# Side-chain preferences of a minibinder against a Gp4-like primase/helicase domain protein

The target was an Escherichia coli protein annotated as containing a bacteriophage T7-like N-terminal domain of the DNA primase/helicase Gp4. The binder was a 68-residue minibinder.

Target sequence: MHTKTNTTHARSYILAVVKAAEGQWPLILPRLVIDVPPVGQGGPCPACGGDDRFTFDDKEGRGTFICRKCPDETDAYYQAGDGLELVRRVASVRFGSPVSTYQAARLVGNVLGIVEATPTQGAI

Starting binder sequence: QYRYDNERNFRFFVSLFPGNERRLRAVFAAVRERARAQGIPDDISDEELFAKFPPEFLELFEEFLAAQ

This is the structural model for those sequences.
């Protein structure tokens, strides 16, 4: 069972934003009011607020992080992500509602000034 | 355990409209109209309004992006 509409468009936009954001995460995050500790230092997590559970290492300019408390204390692969995932988590908290990866890409793309191409609409 | 306060949530939303104060005001006006229909007093602050209606603000922000 499926209802995936515009999945190819969403994936293409996400990839474009991630590529454009490479090396820019230290500039992007403050513009979204997302505070991270200096690279390599522990500090509070901007998504869950976990004290001393969060590091931002920005590996290869990808905005990478780890928080030992987000989103699940028992699953290590949920503890880490890239800058887009960090934005997604923080935005989910701030809107009080789950934010998709595509929606997070739109937030970042808006900061970067990346115009999203209008999806081709099927006739009929 | 940290809790994100309403002030930071509000500043985050405002940050999504750099240089576009007119559109930002239009979004808040639209949500105030919906809130008034639900009996919410018109004298609450923008920050309090955002705290009560976060999904509506996300929806209107997405409409703003689609109109670009």
């Amino acid at each position: 069972m499926h209802t995936k509409t515009n999945t190819t468009h969403a994936r293409s936009y996400i990839l474009a934003v991630v590529k454009a954001a490479e090396g820019q995460w230290p500039l992007i995050l403050p513009r979204l009011v997302i505070d991270v500790p200096p690279v390599g230092q522990g500090g509070p997590c901007p998504a869950c607020g976990g004290d001393d559970r969060f590091t931002f290492d920005d590996k290869e300019g990808r905005g990478t992080f780890i928080c030992r408390k987000c989103p699940d204390e028992t699953d290590a692969y949920y503890q880490a992500g890239d800058g887009l995932e960090l934005v997604r988590r923080v935005a989910s908290v701030r809107f009080g509602s789950p934010v998709s990866t595509y929606q997070a890409a739109r937030l970042v793309g808006n900061v970067l000034g990346i115009v999203e191409a209008t999806p081709t609409q099927g006739a009929i | 355990q940290y809790r994100y306060d309403n002030e930071r949530n509000f500043r985050f939303f405002v940050s999504l409209f750099p240089g576009n104060e007119r559109r930002l005001r239009a979004v808040f006006a639209a949500v105030r109209e919906r809130a008034r229909a639900q009996g919410i007093p018109d004298d609450i602050s923008d920050e309090e309004l955002f705290a009560k209606f976060p999904p509506e603000f996300l929806e209107l922000f997405e409409e703003f992006l689609a109109a670009q």

The site on the target comprised the helical residues Arg31, Leu32, Ala91, Val93, Arg94, Phe95, Gln103, Arg106, Leu107 and Asn110, together with the loop residues Val33, Asp35 and Gly96 to Val99. All structures and binding effects described here were computed, and none was measured.

Each round mutated the best binder so far, termed the reference, and compared the variant with it. The starting design, which could not be placed on the target with confidence, served as the first reference.

## The binder's N-terminal loop and fourth helix

In round 1, glutamate in place of Tyr4 loosened the predicted hold on the target relative to the reference. The mutation put a negative charge where the binder's N-terminal loop had an aromatic ring. Neither design was docked reliably, so no contact could account for the difference, and Tyr4 was retained.

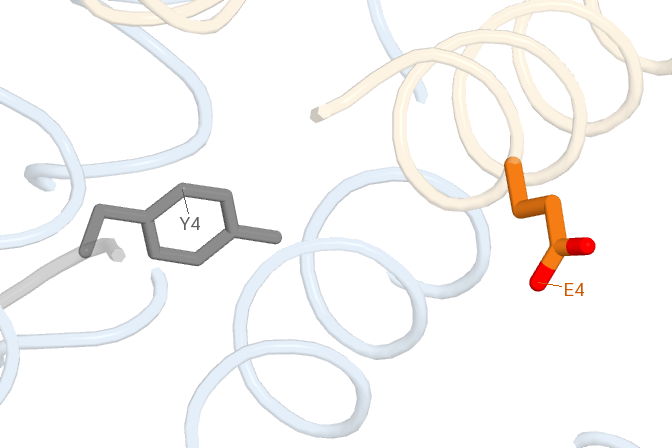
Glutamate in place of Tyr4, with the old binder laid onto the new pose; close-ups show old side chains in gray, new ones in orange and target residues in blue, though none of the last lies near enough here. Only one of the repeated predictions is pictured each time, with dashes for its possible hydrogen bonds; the text goes by what most predictions agree on, which may be fewer bonds.

In round 2, the binder with phenylalanine in place of Leu58 was expected to bind more avidly than the reference. A defined pose emerged, in which the new ring on helix 4 rested against Phe95, Val99 and Gln103 of the target. A broad aromatic side chain probably covered this largely nonpolar patch better than leucine could. The variant became the reference.

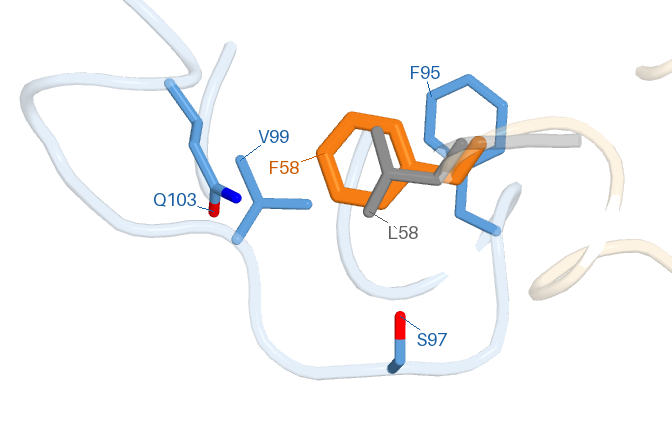
Phenylalanine in place of Leu58, with target Phe95, Ser97, Val99 and Gln103.

In round 3, the binder bearing leucine in place of Gln1 and aspartate in place of Ala66 outperformed the reference in the prediction. Gln1 had grazed target Gly49, whereas Leu1 found no lasting partner. Ala66, on helix 4, had scarcely reached target Arg106, but Asp66 formed a salt bridge with it. Along the same helix, Phe61 and Leu65 came to lie against target Asn110, and Glu62 gained a hydrogen bond to target Gln103. The charge pair offered a plausible explanation, although neither mutation was tested alone. Both were carried forward.

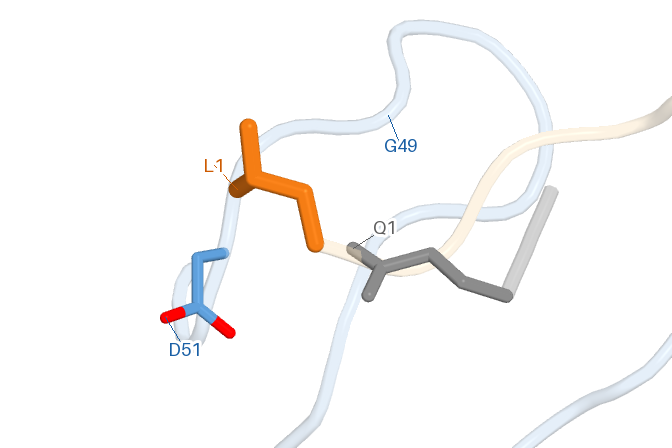
Leucine in place of Gln1, with target Gly49 and Asp51 and the old binder laid onto the new pose.

## The face opposite target Arg94 and Phe95

In round 4, glutamate in place of Asn9 appeared to diminish predicted affinity sharply. Asn9, on helix 1, had lain against target Arg94, and Glu9 kept that contact while adding a salt bridge. The contacts therefore did not explain the loss, and an additional charge pair was evidently no guarantee of improvement. Asn9 was kept.

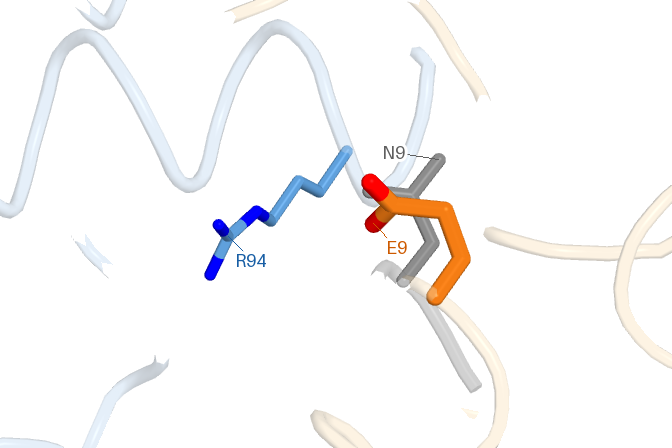
Glutamate in place of Asn9, with target Arg94.

In round 5, the variant with glutamine in place of Phe58 was predicted to bind far worse than the reference. The ring that had met target Phe95, Val99 and Gln103 was gone, and the complex could no longer be modelled reliably. A flexible polar amide was presumably a poor substitute on this nonpolar surface, and the mutation was discarded.

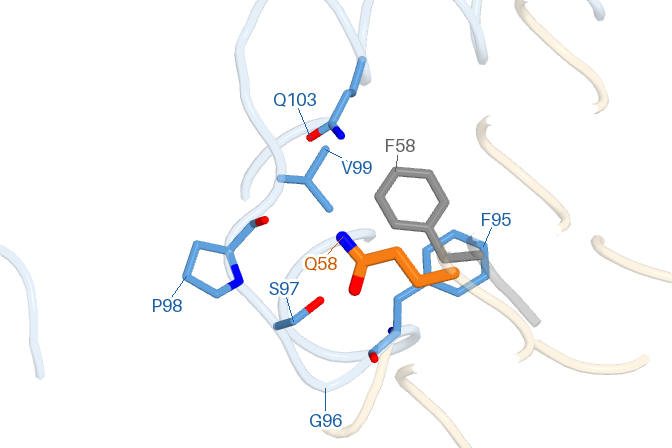
Glutamine in place of Phe58, laid onto the earlier pose, with target Phe95 to Val99 and Gln103.

In round 6, alanine in place of Phe58, applied to the reference, strongly disfavored binding in the model. The pose again became uncertain. Alanine is nonpolar but much too short to span the same target residues, which suggested that the position needed bulk as well as hydrophobicity. Phe58 remained.

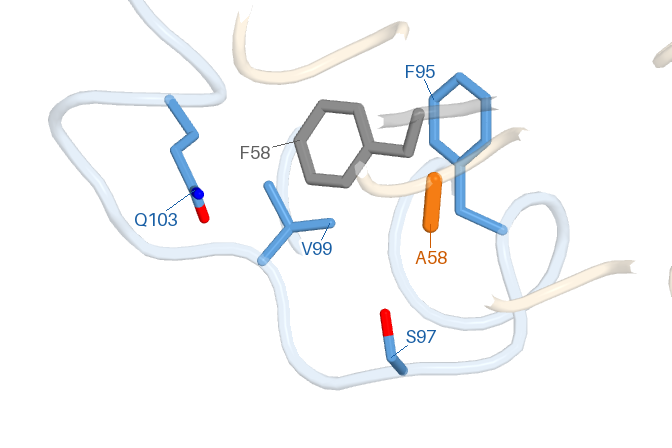
Alanine in place of Phe58, laid onto the earlier pose, with target Phe95, Ser97, Val99 and Gln103.

In round 7, leucine in place of Phe12 left the computed hold on the target much looser than that of the reference. From helix 1, Phe12 had nestled among target Leu32, Val33, Arg94 and Phe95, whereas the leucine variant had no dependable placement. Since leucine is also hydrophobic, the size and flat shape of the ring probably mattered. The reference was unchanged.

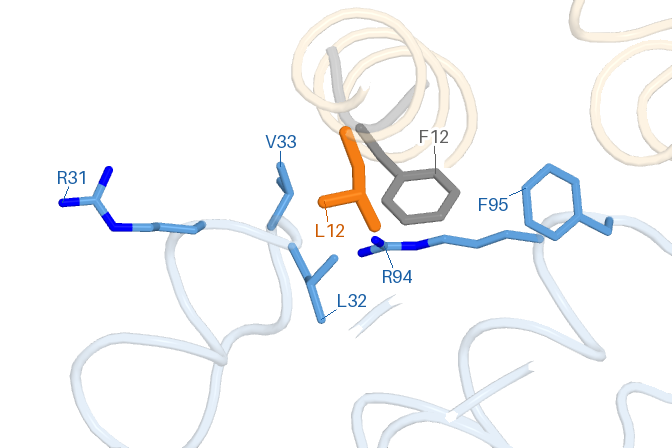
Leucine in place of Phe12, laid onto the earlier pose, with target Arg31, Leu32, Val33, Arg94 and Phe95.

In round 8, the binder with arginine in place of Phe58 and lysine in place of Glu62 was expected to bind far less avidly than the reference. The pose shifted, and Arg58 only brushed target Arg94 and Phe95. Lys62 hydrogen-bonded to target Ser97, where Glu62 had engaged Gln103. Binder Leu16 gained contact with target Phe95, but Phe50 and Pro54 lost theirs, and Phe12 parted from target Val33. Added positive charge may have suited this arginine-rich, partly nonpolar site poorly, though the two effects could not be separated. Neither mutation was kept.

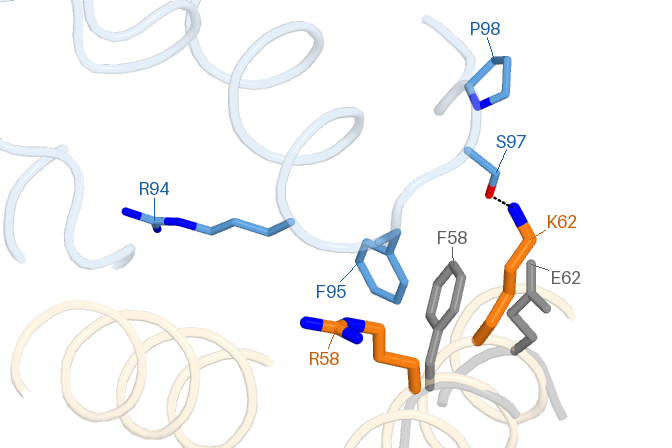
Arginine in place of Phe58 and lysine in place of Glu62, with target Arg94, Phe95, Ser97 and Pro98 and the old binder laid onto the new pose.

In round 9, the binder bearing lysine in place of Phe50 fell far short of the reference in the prediction. Phe50 had reached from helix 3 to target Phe95, and with lysine no clear binding mode remained. The likely cost was the exchange of a ring-to-ring contact for a charge beside a hydrophobic group. Phe50 was retained.

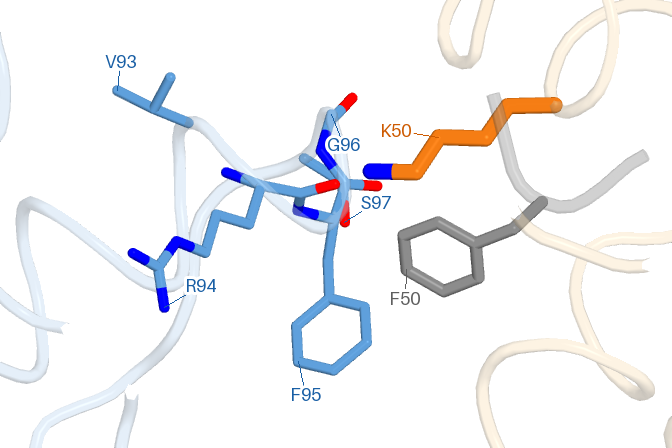
Lysine in place of Phe50, laid onto the earlier pose, with target Val93 to Ser97.

In round 10, tryptophan in place of Phe12, leucine in place of Phe58 and leucine in place of Asp66 together seemed to reduce modelled affinity greatly. The set altered both rings flanking target Phe95 and removed the charge that had paired with target Arg106. No trustworthy pose resulted. Leu58 reversed the gain of round 2, but the loss could not be assigned to any one mutation, and all were dropped.

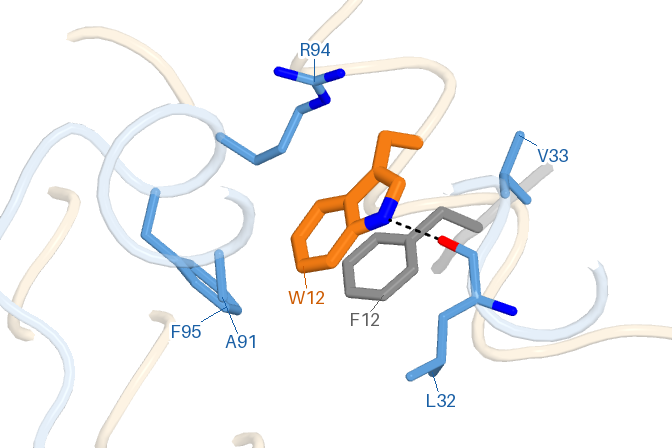
Tryptophan in place of Phe12, with target Leu32, Val33, Ala91, Arg94 and Phe95.

In round 11, the variant with asparagine in place of Tyr2, tyrosine in place of Phe12 and serine in place of Phe50 was computed to bind much worse than the reference. Its position on the target was unresolved. Tyr2, in the N-terminal loop, had made only glancing contact with target Gly49, while both phenylalanines had lain against target Phe95. Greater polarity around that ring was thus the likelier cause, although it was not isolated. The reference stood.

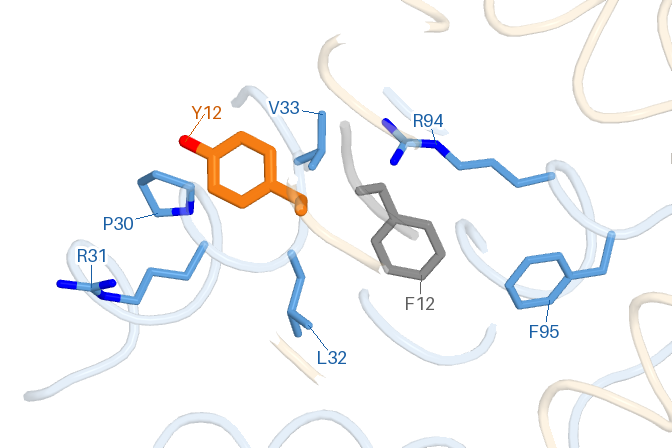
Tyrosine in place of Phe12, with target Pro30 to Val33, Arg94 and Phe95.

In round 12, histidine in place of Phe13 strongly disfavored predicted binding when applied to the reference. Phe13, on helix 1, had been another partner of target Phe95, and the variant could not be docked with confidence. Histidine is aromatic but smaller and more polar, so a ring alone was apparently insufficient. Phe13 was kept.

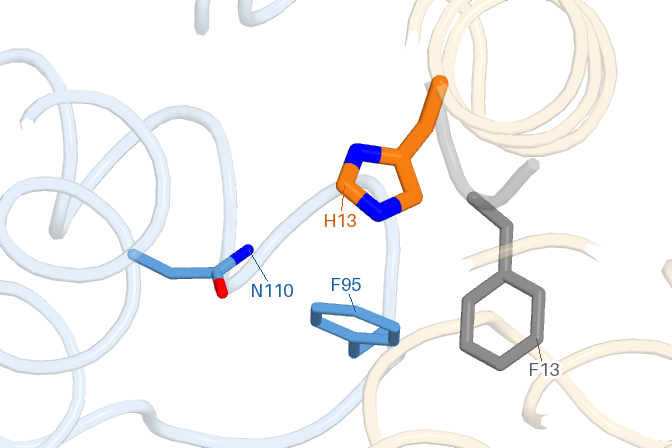
Histidine in place of Phe13, laid onto the earlier pose, with target Phe95 and Asn110.

In round 13, tryptophan in place of Phe12, glutamine in place of Pro54 and valine in place of Phe58 weakened the modelled hold relative to the reference. The binder adopted a shifted pose. Trp12 hydrogen-bonded to the backbone of target Leu32 and lay against Val33, Ala91, Arg94 and Phe95. Gln54, on helix 4, kept the proline's contact with target Phe95, bonded to its backbone and reached Gly96. Val58 touched target Phe95, Ser97 and Val99 and made a backbone hydrogen bond to Gln103.

Binder Phe57 and Phe61 also closed on target Phe95, with Phe61 reaching Gln103. However, binder Arg8 lost its contact with target Val33 and its salt bridge to Asp35, and Ser15 lost its bond to the backbone of target Arg31. The new interactions apparently did not repay those surrendered along helix 1, and the set was not adopted.

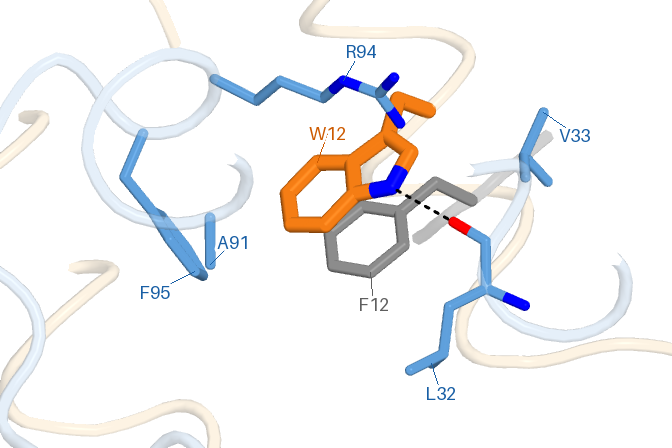
Tryptophan in place of Phe12, with target Leu32, Val33, Ala91, Arg94 and Phe95.

## From target Arg31 across to Gln103 and Asn110

In round 14, the binder with leucine in place of Ser15 was predicted to bind far less avidly than the reference. The hydroxyl of Ser15, on helix 1, had hydrogen-bonded to the backbone of target Arg31. Leucine could not make that bond and may also have crowded the site. The pose became unreliable, and Ser15 was retained.

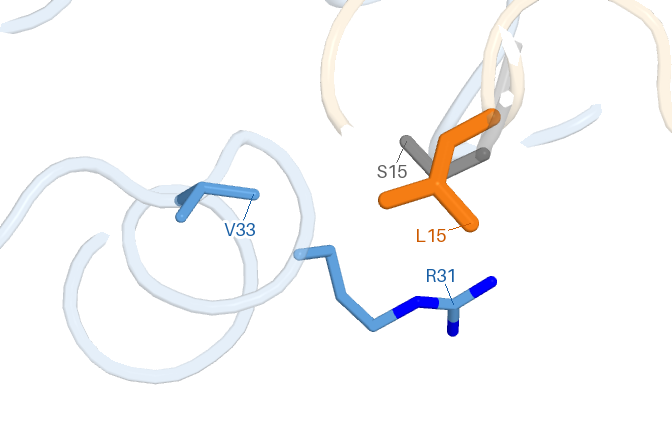
Leucine in place of Ser15, with target Arg31 and Val33.

In round 15, the binder bearing tyrosine in place of Phe12 and leucine in place of Phe58 underperformed the reference by a wide computed margin. No convincing complex was obtained. One mutation brought a hydroxyl toward target Leu32 and Val33, and the other withdrew the ring from target Phe95 and Val99. Because the return to Leu58 might have sufficed, the effect of tyrosine itself remained uncertain. Both were rejected.

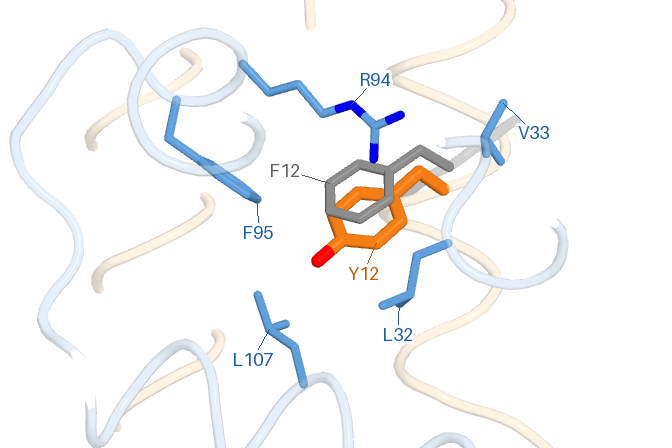
Tyrosine in place of Phe12, with target Leu32, Val33, Arg94, Phe95 and Leu107.

In round 16, glutamine in place of Glu62 seemed to enhance predicted affinity. Glu62, on helix 4, had both leaned on target Gln103 and hydrogen-bonded to it, and Gln62 preserved only the bond. The contacts thus gave no clear reason for the gain. A neutral amide can donate as well as accept hydrogen bonds and may have been cheaper to shield from water than a carboxylate. This variant became the reference.

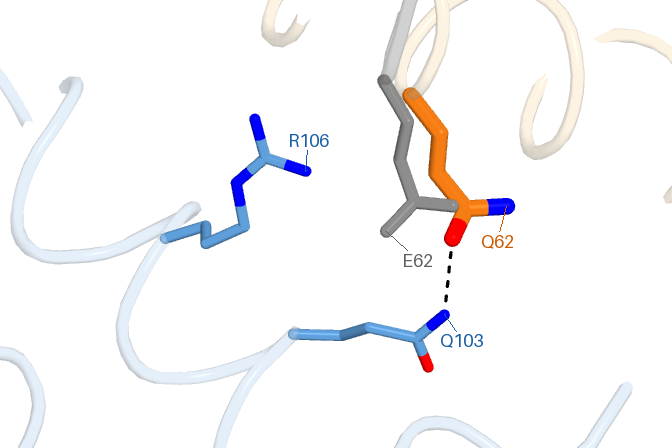
Glutamine in place of Glu62, with target Gln103 and Arg106.

In round 17, the variant with lysine in place of Asn9, arginine in place of Phe57 and asparagine in place of Phe58 was expected to bind far worse than the reference. It lacked a well-defined pose. Asn9 had touched and hydrogen-bonded to target Arg94, which lysine might repel, while Phe57 on helix 4 had only skimmed target Phe95. Loss of the Phe58 ring could have been enough, given rounds 5 and 6, but the contributions were not separable. None was carried forward.

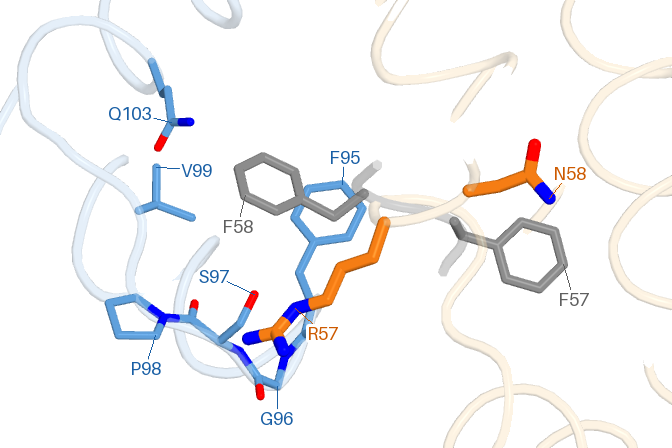
Asparagine in place of Phe58 and arginine in place of Phe57, laid onto the earlier pose, with target Phe95 to Val99 and Gln103.

In round 18, proline in place of Phe17, applied to the reference, heavily disfavored modelled binding. Phe17 sat in the loop after helix 1 and had no persistent target partner, yet the variant could not be positioned reliably. Direct contacts did not explain this. Proline may have distorted the backbone near binder Ser15 and Leu16, or the ring may have supported the binder's own fold. Phe17 remained.

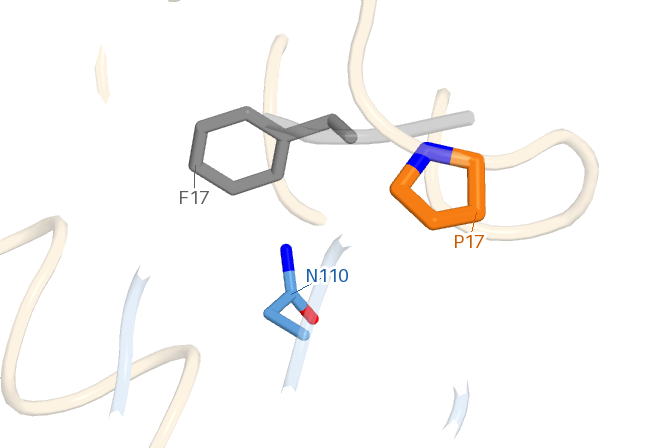
Proline in place of Phe17, laid onto the earlier pose, with target Asn110.

In round 19, alanine in place of Pro55, tyrosine in place of Phe61 and arginine in place of Glu63 tightened the predicted hold relative to the reference. All three lay on helix 4. Pro55 had grazed target Phe95 and Gly96, whereas Ala55 formed a backbone-to-backbone hydrogen bond with Phe95, plausibly through the amide hydrogen that proline lacks. Tyr61 preserved the ring's contact with target Leu107 and added a hydrogen bond to Asn110. Neither residue at position 63 engaged the target steadily. The new bonds may have underlain the gain, but no mutation was isolated. All three were adopted.

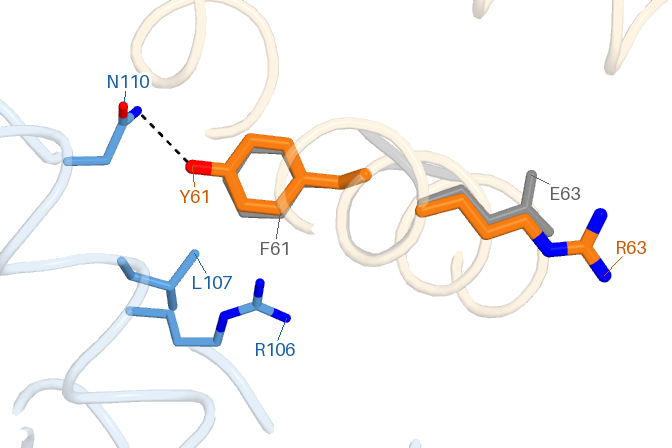
Tyrosine in place of Phe61 and arginine in place of Glu63, with target Arg106, Leu107 and Asn110.

## The complex as a whole

The variant from round 19 was the best overall, with a confidently modelled interface and far better predicted binding than the starting design. It carried the mutations Leu1, Ala55, Phe58, Tyr61, Gln62, Arg63 and Asp66.

Final binder sequence: LYRYDNERNFRFFVSLFPGNERRLRAVFAAVRERARAQGIPDDISDEELFAKFPAEFFELYQRFLDAQ

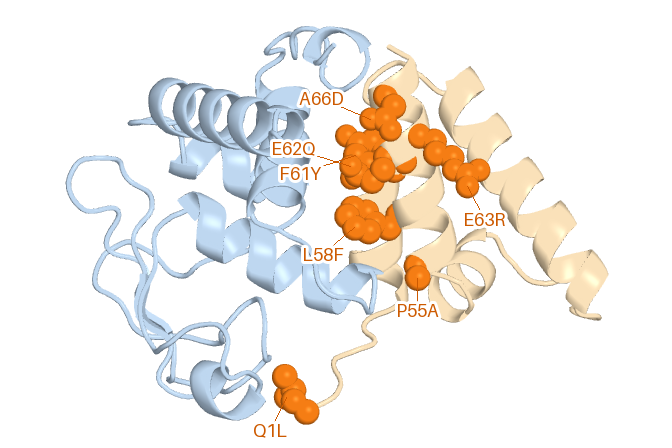
The final complex, with the target in pale blue, the binder in pale orange and side chains that differ from the start as orange spheres.

The predictions favored, above all, a hydrophobic enclosure for target Phe95, built from binder Phe12, Phe13, Phe50, Pro54 and Phe58. Phenylalanine was preferred at each of its four positions, with Phe12 extending to target Leu32, Ala91 and Arg94, and Phe58 to Val99 and Gln103. Binder Leu16 and Tyr61 covered target Leu107, and Leu65 lay against Arg106 and Asn110.

Around this core, the models favored well-placed polar groups. These were a small hydroxyl at binder position 15 for the backbone of target Arg31, and an arginine at 8, never itself mutated, for target Asp35. Neutral amides were preferred to glutamate at binder positions 9 and 62, although the bond from Gln62 to target Gln103 did not persist in the final model. Support for Asp66 opposite target Arg106, Tyr61 opposite Asn110 and Ala55 beside the Phe95 backbone came only from combined mutations.

The predictions argued against smaller, polar or charged replacements for the phenylalanines around target Phe95, and against leucine at binder position 15 or proline at 17. They also counselled against adding a salt bridge for its own sake, or accepting new contacts at the expense of those that anchored helix 1.